Scientist: The target is a Cytophagales response regulator containing CheY-like receiver, AAA-type ATPase, and DNA-binding domains.

Target sequence: MNSFHSIILVDDDPINNLINRRLITRLNISPIVEEFLEAEKAIEKLRRLDKSLNTLIFLDINMPVMNGWDFLNHYILEFSERNDKIVVLSSSIDFQDRQRASEYKCVFGFIEKPLTPEKIKSIL

Starting antibody Fv, numbered sequentially along each chain: VH: QVQLVQSGAEVKKPGASVKVSCKASGYTIRRHSMNWMRQAPGQGLEWMGWIYKFAMSTKYADKFQGRVTFTLDTSISTAYMELSRLRSDDTAVYYCARTGASVGGLDYWGQGTLVTVSS VL: DVVMTQSPLSLPVTLGQPASISCRSSQSLLRSDGNNYLHWYLQKPGQSPQLLIYKGSNRFSGVPDRFSGSGSGTDFTLKISRVEAEDVGVYYCMQNLGDSSTFGQGTKLEIK

Computed backbone of the complex, before any changes:
Amino acid sequence: MNSFHSIILVDDDPINNLINRRLITRLNISPIVEEFLEAEKAIEKLRRLDKSLNTLIFLDINMPVMNGWDFLNHYILEFSERNDKIVVLSSSIDFQDRQRASEYKCVFGFIEKPLTPEKIKSIL
Amino acid sequence: QVQLVQSGAEVKKPGASVKVSCKASGYTIRRHSMNWMRQAPGQGLEWMGWIYKFAMSTKYADKFQGRVTFTLDTSISTAYMELSRLRSDDTAVYYCARTGASVGGLDYWGQGTLVTVSS
Amino acid sequence: DVVMTQSPLSLPVTLGQPASISCRSSQSLLRSDGNNYLHWYLQKPGQSPQLLIYKGSNRFSGVPDRFSGSGSGTDFTLKISRVEAEDVGVYYCMQNLGDSSTFGQGTKLEIK
Repeated sequence: MNSFHSIILVDDDPINNLINRRLITRLNISPIVEEFLEAEKAIEKLRRLDKSLNTLIFLDINMPVMNGWDFLNHYILEFSERNDKIVVLSSSIDFQDRQRASEYKCVFGFIEKPLTPEKIKSIL
Repeated sequence: QVQLVQSGAEVKKPGASVKVSCKASGYTIRRHSMNWMRQAPGQGLEWMGWIYKFAMSTKYADKFQGRVTFTLDTSISTAYMELSRLRSDDTAVYYCARTGASVGGLDYWGQGTLVTVSS
Repeated sequence: DVVMTQSPLSLPVTLGQPASISCRSSQSLLRSDGNNYLHWYLQKPGQSPQLLIYKGSNRFSGVPDRFSGSGSGTDFTLKISRVEAEDVGVYYCMQNLGDSSTFGQGTKLEIK
């Protein structure tokens, strides 16, 4: 039924997290959906999560203090043994940011906001 | 070693369609945008657009919008360009080329496919 | 739309002498990351184009150091310090700052 243990939403805008939670719940991809307003809190969660439990992470790139690029750099250093799928979300259509994201092996895709059922199905 | 190998030359009549293939090896095709260019005899290079599966997006140059379709089959690492309603002025060598991630330019090119449109 | 203008369009050069090709864009190609999204290609007779210089001034792998790129914003130059017979062909500049790309008209380099 579900292909992931949990879905993690990392976005500093609580409205975006709410909208995306509702969308993801409707698609029934995982019984667990967790939202984080700060990248650091998502990192703390991953530290506690059994590394055998894979997650799908929707990561906003533009966040204060620790942005999505900072999160990705941290992820590849600390969580290399995890098998998570990271999808970067951006309101920017900057082509060169898409190229930068593709250099991270842990990143499966780059999606322009807003997230839609069609966009989610394209990464599954 | 990155390599792009295109399908062979084609001769078409006006009004037909052509589908050119570009088989990639030495990298994961979905992680780089694949560009299509053409070059009419004795003329310069003309960009037609790209497909970028990683970003789930496709861009067509305005001139070709509505006549060209790019597709990508990741299971066989092959990109396709289909051009419909061919005219004699579509006679050209068609190239695929990938965008290098950190390079940013078109770092590897196919050998080209000659498409001749004649009545 | 970004227009790319090369000069000269024809460049006869004596073997062993320097050559210089200009490329001008209708808009700045400098992105906020500090890079210029301007690239140079050589198409030798009967061959596919090959990348020479990327992001204004960086030589691609295997390109001889007699090739150099310079410039920023709207004005770019490709230089060959000493032209060799294998340098014959058509040189193109190309921009891909946004999601569309544009080639210059090409500069045909010939040995006179």

Colleague: All structures and binding effects here are computed rather than measured.

Scientist: What does heavy-chain Tyr52Pro do to binding?

Colleague: Predicted binding becomes far weaker. This CDR-H2 tyrosine lies against target Phe95, Arg98 and Gln99, hydrogen bonding to Gln99 and the Arg98 backbone. Proline lacks the aromatic ring and hydroxyl and may distort the loop, though the candidate has no reliable modelled pose to confirm that.

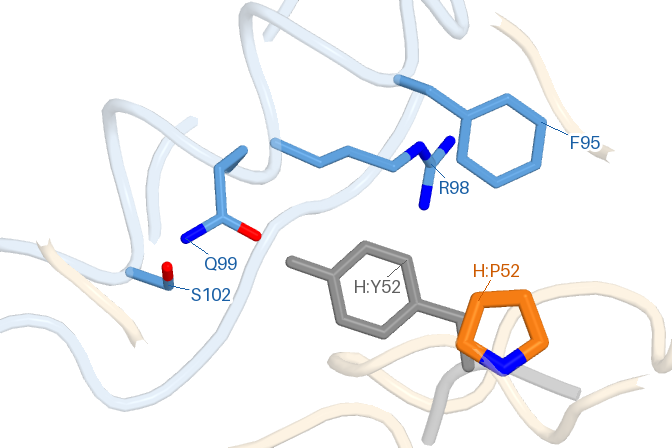
Heavy-chain Tyr52Pro, with the old side chain gray, the new one orange, and target Phe95, Arg98, Gln99 and Ser102 blue. These views use one predicted model apiece and draw its polar contacts as dashes; the text counts only contacts that most of the models share.

Scientist: What would you expect from heavy-chain Ala55Ile?

Colleague: Expect weaker binding. The alanine, also in CDR-H2, rests against target Arg98. With isoleucine the binder cannot be placed confidently, so I can only infer that a branched side chain is too bulky here.

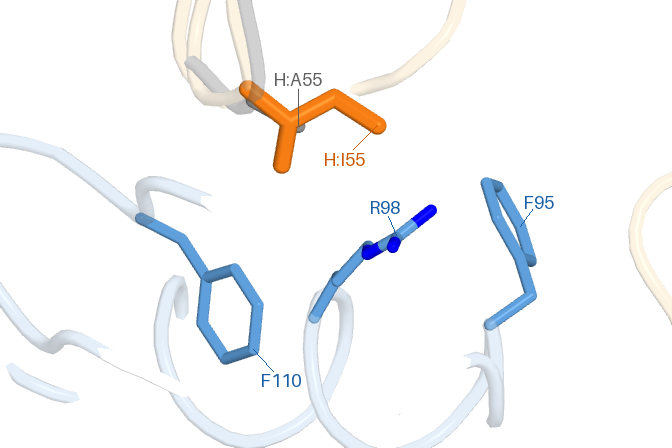
Heavy-chain Ala55Ile beside target Phe95, Arg98 and Phe110.

Scientist: I'm thinking about heavy-chain Arg31Tyr. Worth it?

Colleague: Probably not; binding is predicted to fall. This CDR-H1 arginine hydrogen bonds to the backbone of target Ser102, Tyr104 and Val107, where a helix gives way to a loop. The new pose is uncertain, but one hydroxyl is unlikely to replace arginine's several donors.

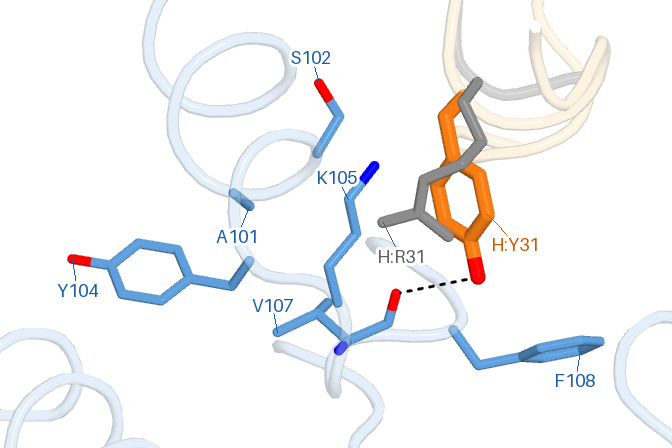
Heavy-chain Arg31Tyr near target Ser102, Tyr104 and Val107.

Scientist: Should I prioritize heavy-chain Arg31Met?

Colleague: No, predicted binding falls, and again no dependable pose emerges. Methionine is long and flexible like arginine, but its side chain cannot donate hydrogen bonds to backbone carbonyls. Both replacements suggest that arginine's polar tip matters more than its bulk.

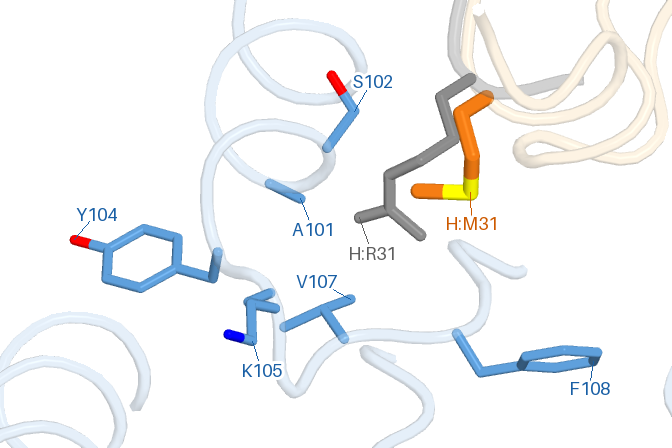
Heavy-chain Arg31Met near target Ser102, Tyr104 and Val107.

Scientist: What consequence does heavy-chain Ala55His have?

Colleague: Modelled binding becomes far weaker. The prediction is too uncertain to show what replaces alanine's contact with target Arg98. Histidine and isoleucine differ chemically but are both larger than alanine, which points to limited room.

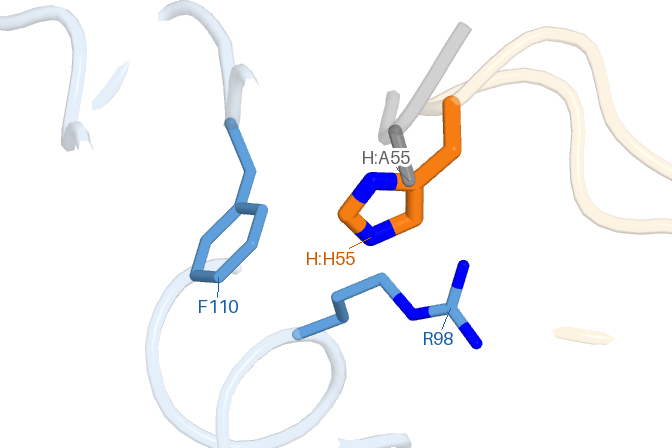
Heavy-chain Ala55His beside target Arg98 and Phe110.

Scientist: What should I expect with light-chain Tyr37Gly?

Colleague: Expect much weaker binding. This CDR-L1 tyrosine sits against target Gln96. Glycine removes that surface and may loosen the loop, although there is no trustworthy pose to check. The starting sequence remains the working design.

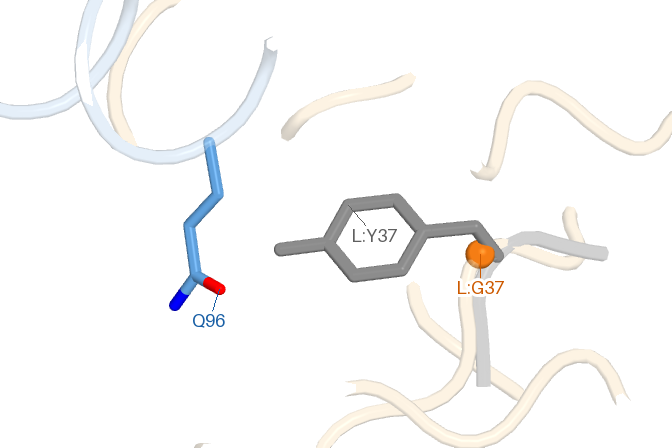
Light-chain Tyr37Gly beside target Gln96.

Scientist: Is light-chain Arg31Tyr worth making?

Colleague: Probably, yes. A gain in binding is predicted, and this becomes the working design. The CDR-L1 arginine forms salt bridges with target Asp94 and Asp97 and touches Gln96. Tyrosine instead hydrogen bonds to Asp94 and lies against Asp94 and Gln96.

Light-chain Tyr37 and the light-chain Leu97 backbone also gain hydrogen bonds to target Gln96, while heavy-chain Ser33 and Tyr52 lose contact with target Phe95, and that tyrosine loses its bond to the target Arg98 backbone. A better fit around Gln96 may outweigh those losses and the missing salt bridges.

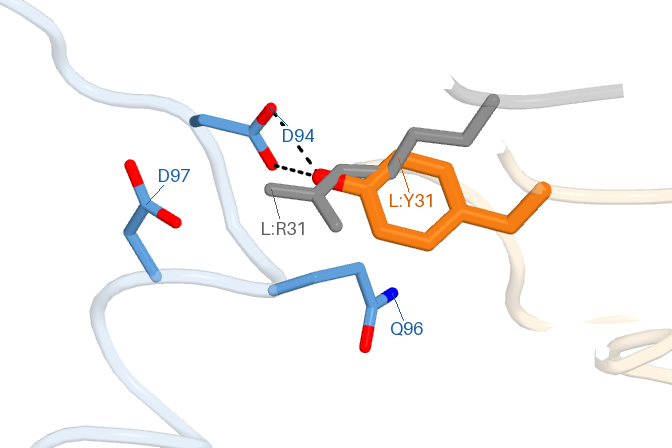
Light-chain Arg31Tyr with target Asp94, Gln96 and Asp97.

Scientist: Does heavy-chain Met56Gly deserve priority?

Colleague: Yes, predicted binding rises, so it joins the working design. Methionine's side chain touches target Ser122, whereas glycine hydrogen bonds to it through the backbone. Heavy-chain Arg30 and Lys53 also gain hydrogen bonds to the backbones of target Ile123 and Ser122, respectively. Removing the side chain plausibly lets CDR-H2 settle closer to the target's last helix.

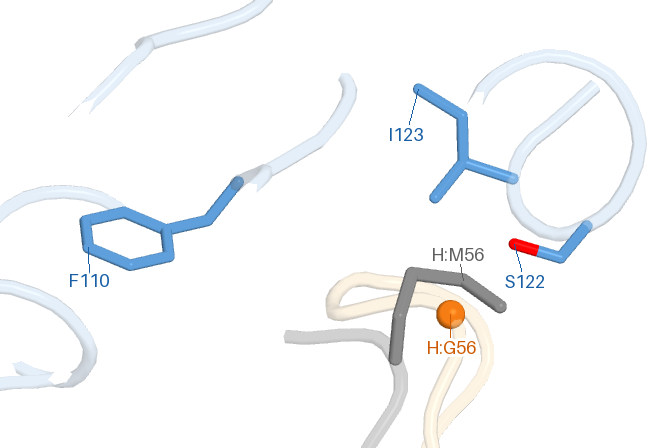
Heavy-chain Met56Gly with target Phe110, Ser122 and Ile123.

Scientist: How does light-chain Tyr31Ser affect binding?

Colleague: Predicted binding is about the same, and the working design keeps tyrosine. Serine makes no lasting target contact, giving up the hydrogen bond to Asp94 and the packing against Gln96. Target Arg98 also loses its contact with heavy-chain Ala55 and a salt bridge with light-chain Asp99. The contacts don't explain this tolerance, but perhaps the earlier gain owes more to removing arginine than to adding tyrosine.

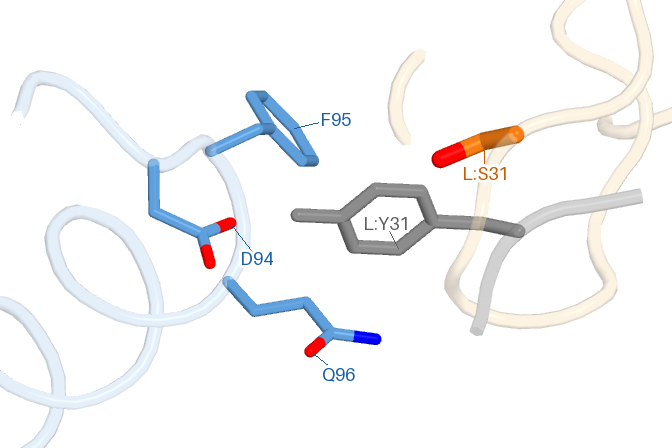
Light-chain Tyr31Ser near target Asp94, Phe95 and Gln96.

Scientist: What would you expect if the binder carried heavy-chain Ser57Glu?

Colleague: Expect much stronger binding; this is the new working design. The CDR-H2 serine hydrogen bonds to target Arg98 in the starting design but by now has no stable contact. Glutamate lies against Arg98 and forms a salt bridge with it, while light-chain Asp99 loses its own. Heavy-chain Tyr52 also regains contact with target Phe95. The added reach and negative charge seem to outweigh any repulsion from nearby target Glu112.

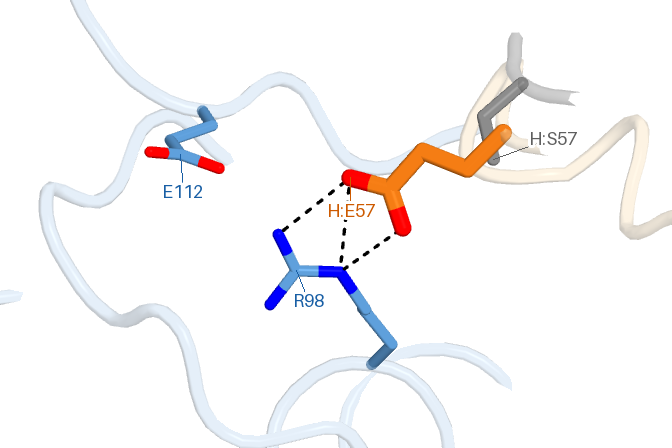
Heavy-chain Ser57Glu with target Arg98 and Glu112.

Scientist: I'm considering heavy-chain Gly56Asn. Worthwhile?

Colleague: Probably not; binding is predicted to drop. Glycine now only grazes target Ser122 and Ile123, as does asparagine. The losses lie elsewhere: heavy-chain Arg30 loses its hydrogen bond to the target Ile123 backbone, and heavy-chain Lys53 loses contact with target Ile123 and its bond to the Leu124 backbone. As with methionine, a side chain here seems to hinder other residues.

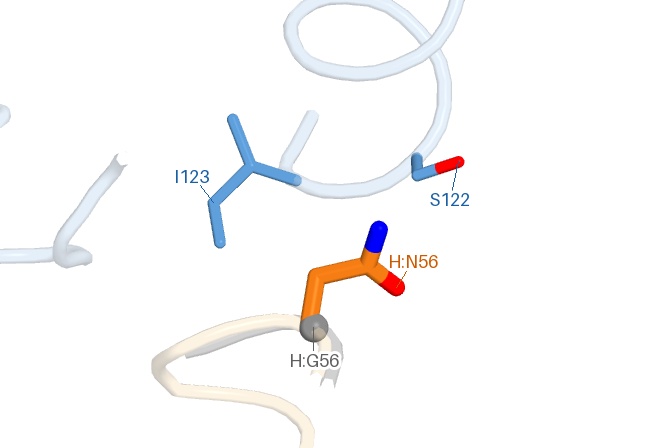
Heavy-chain Gly56Asn beside target Ser122 and Ile123.

Scientist: Should heavy-chain Gly100Tyr be high on my list?

Colleague: There's no particular reason; computed binding is essentially unchanged, so glycine stays. This CDR-H3 glycine only brushes target Gln99, and tyrosine finds no consistent partner. Neighboring heavy-chain Ala101 gains contacts with target Gln99 and Glu103, without evident benefit.

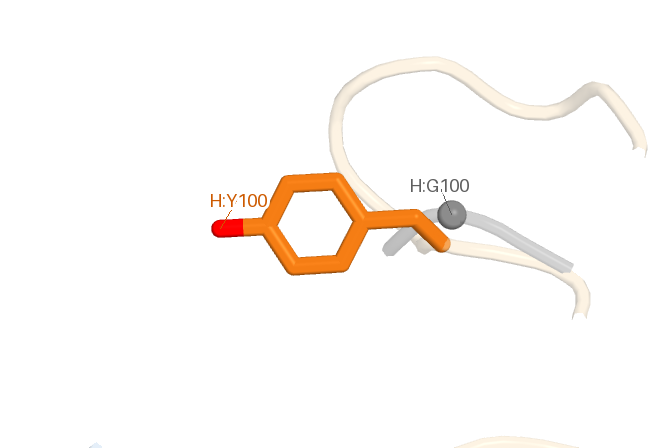
Heavy-chain Gly100Tyr, with no target residue close enough to draw.

Scientist: What effect does light-chain Tyr31Phe have?

Colleague: Practically none on predicted binding, so tyrosine stays. Phenylalanine keeps the packing against target Asp94 and Gln96 but lacks the hydroxyl that bonds to Asp94. Like serine, it suggests that this hydrogen bond is dispensable.

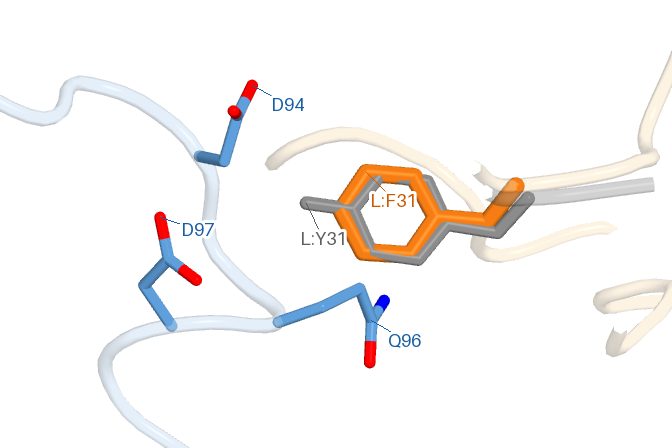
Light-chain Tyr31Phe with target Asp94, Gln96 and Asp97.

Scientist: What do you expect from heavy-chain Lys53Val?

Colleague: Expect far weaker binding. This CDR-H2 lysine runs along target Ser122, Ile123 and Leu124, hydrogen bonding to the backbones of Ser122 and Leu124. Valine scarcely reaches Ser122 and Ile123. It probably lacks both the length and the amino group needed to hold this end of the target.

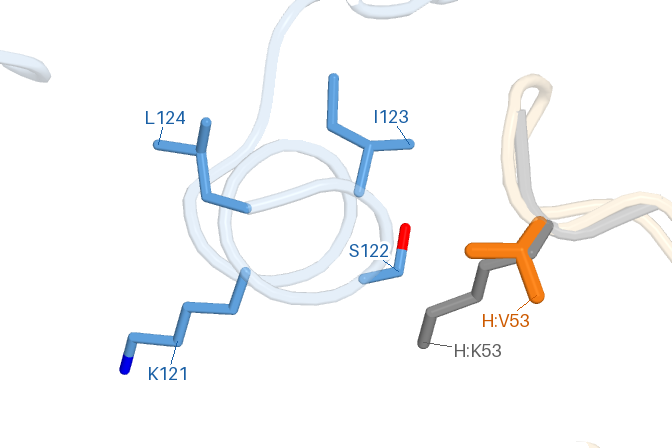
Heavy-chain Lys53Val with target Lys121, Ser122, Ile123 and Leu124.

Scientist: Which candidate is best overall?

Colleague: The working design with light-chain Arg31Tyr + heavy-chain Met56Gly + heavy-chain Ser57Glu. It is predicted to bind far better than the start, with a confidently modelled interface.

Its sequence is: VH: QVQLVQSGAEVKKPGASVKVSCKASGYTIRRHSMNWMRQAPGQGLEWMGWIYKFAGETKYADKFQGRVTFTLDTSISTAYMELSRLRSDDTAVYYCARTGASVGGLDYWGQGTLVTVSS VL: DVVMTQSPLSLPVTLGQPASISCRSSQSLLYSDGNNYLHWYLQKPGQSPQLLIYKGSNRFSGVPDRFSGSGSGTDFTLKISRVEAEDVGVYYCMQNLGDSSTFGQGTKLEIK

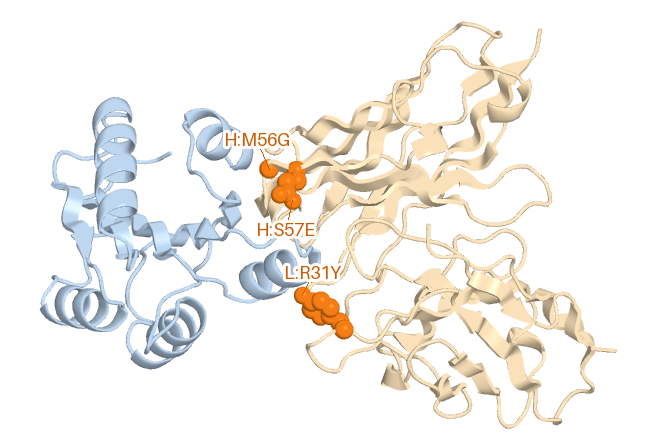
The final complex, with the target pale blue, the binder pale orange and the substituted positions as orange spheres.

Scientist: So what does this target want from a binder?

Colleague: The predictions favor an interface built around CDR-H2. Aromatic heavy-chain Trp50 and Tyr52 cover target Phe95, and heavy-chain Phe54 lies against target Ala101, Ser102 and Val107 through Phe110, though of these three only Tyr52 is probed by a substitution. Target Arg98 is best met by a small residue at heavy-chain 55 and glutamate at heavy-chain 57.

They also favor long hydrogen-bond donors facing the target's backbone, notably heavy-chain Arg31 and Lys53, with glycine at heavy-chain 56. Light-chain Tyr37 should stay against target Gln96, while light-chain 31 accepts tyrosine, phenylalanine or serine.

They argue against proline at heavy-chain 52, bulk at heavy-chain 55 or 56, removing those donors or the light-chain Tyr37 ring, and keeping arginine at light-chain 31 just for its salt bridges.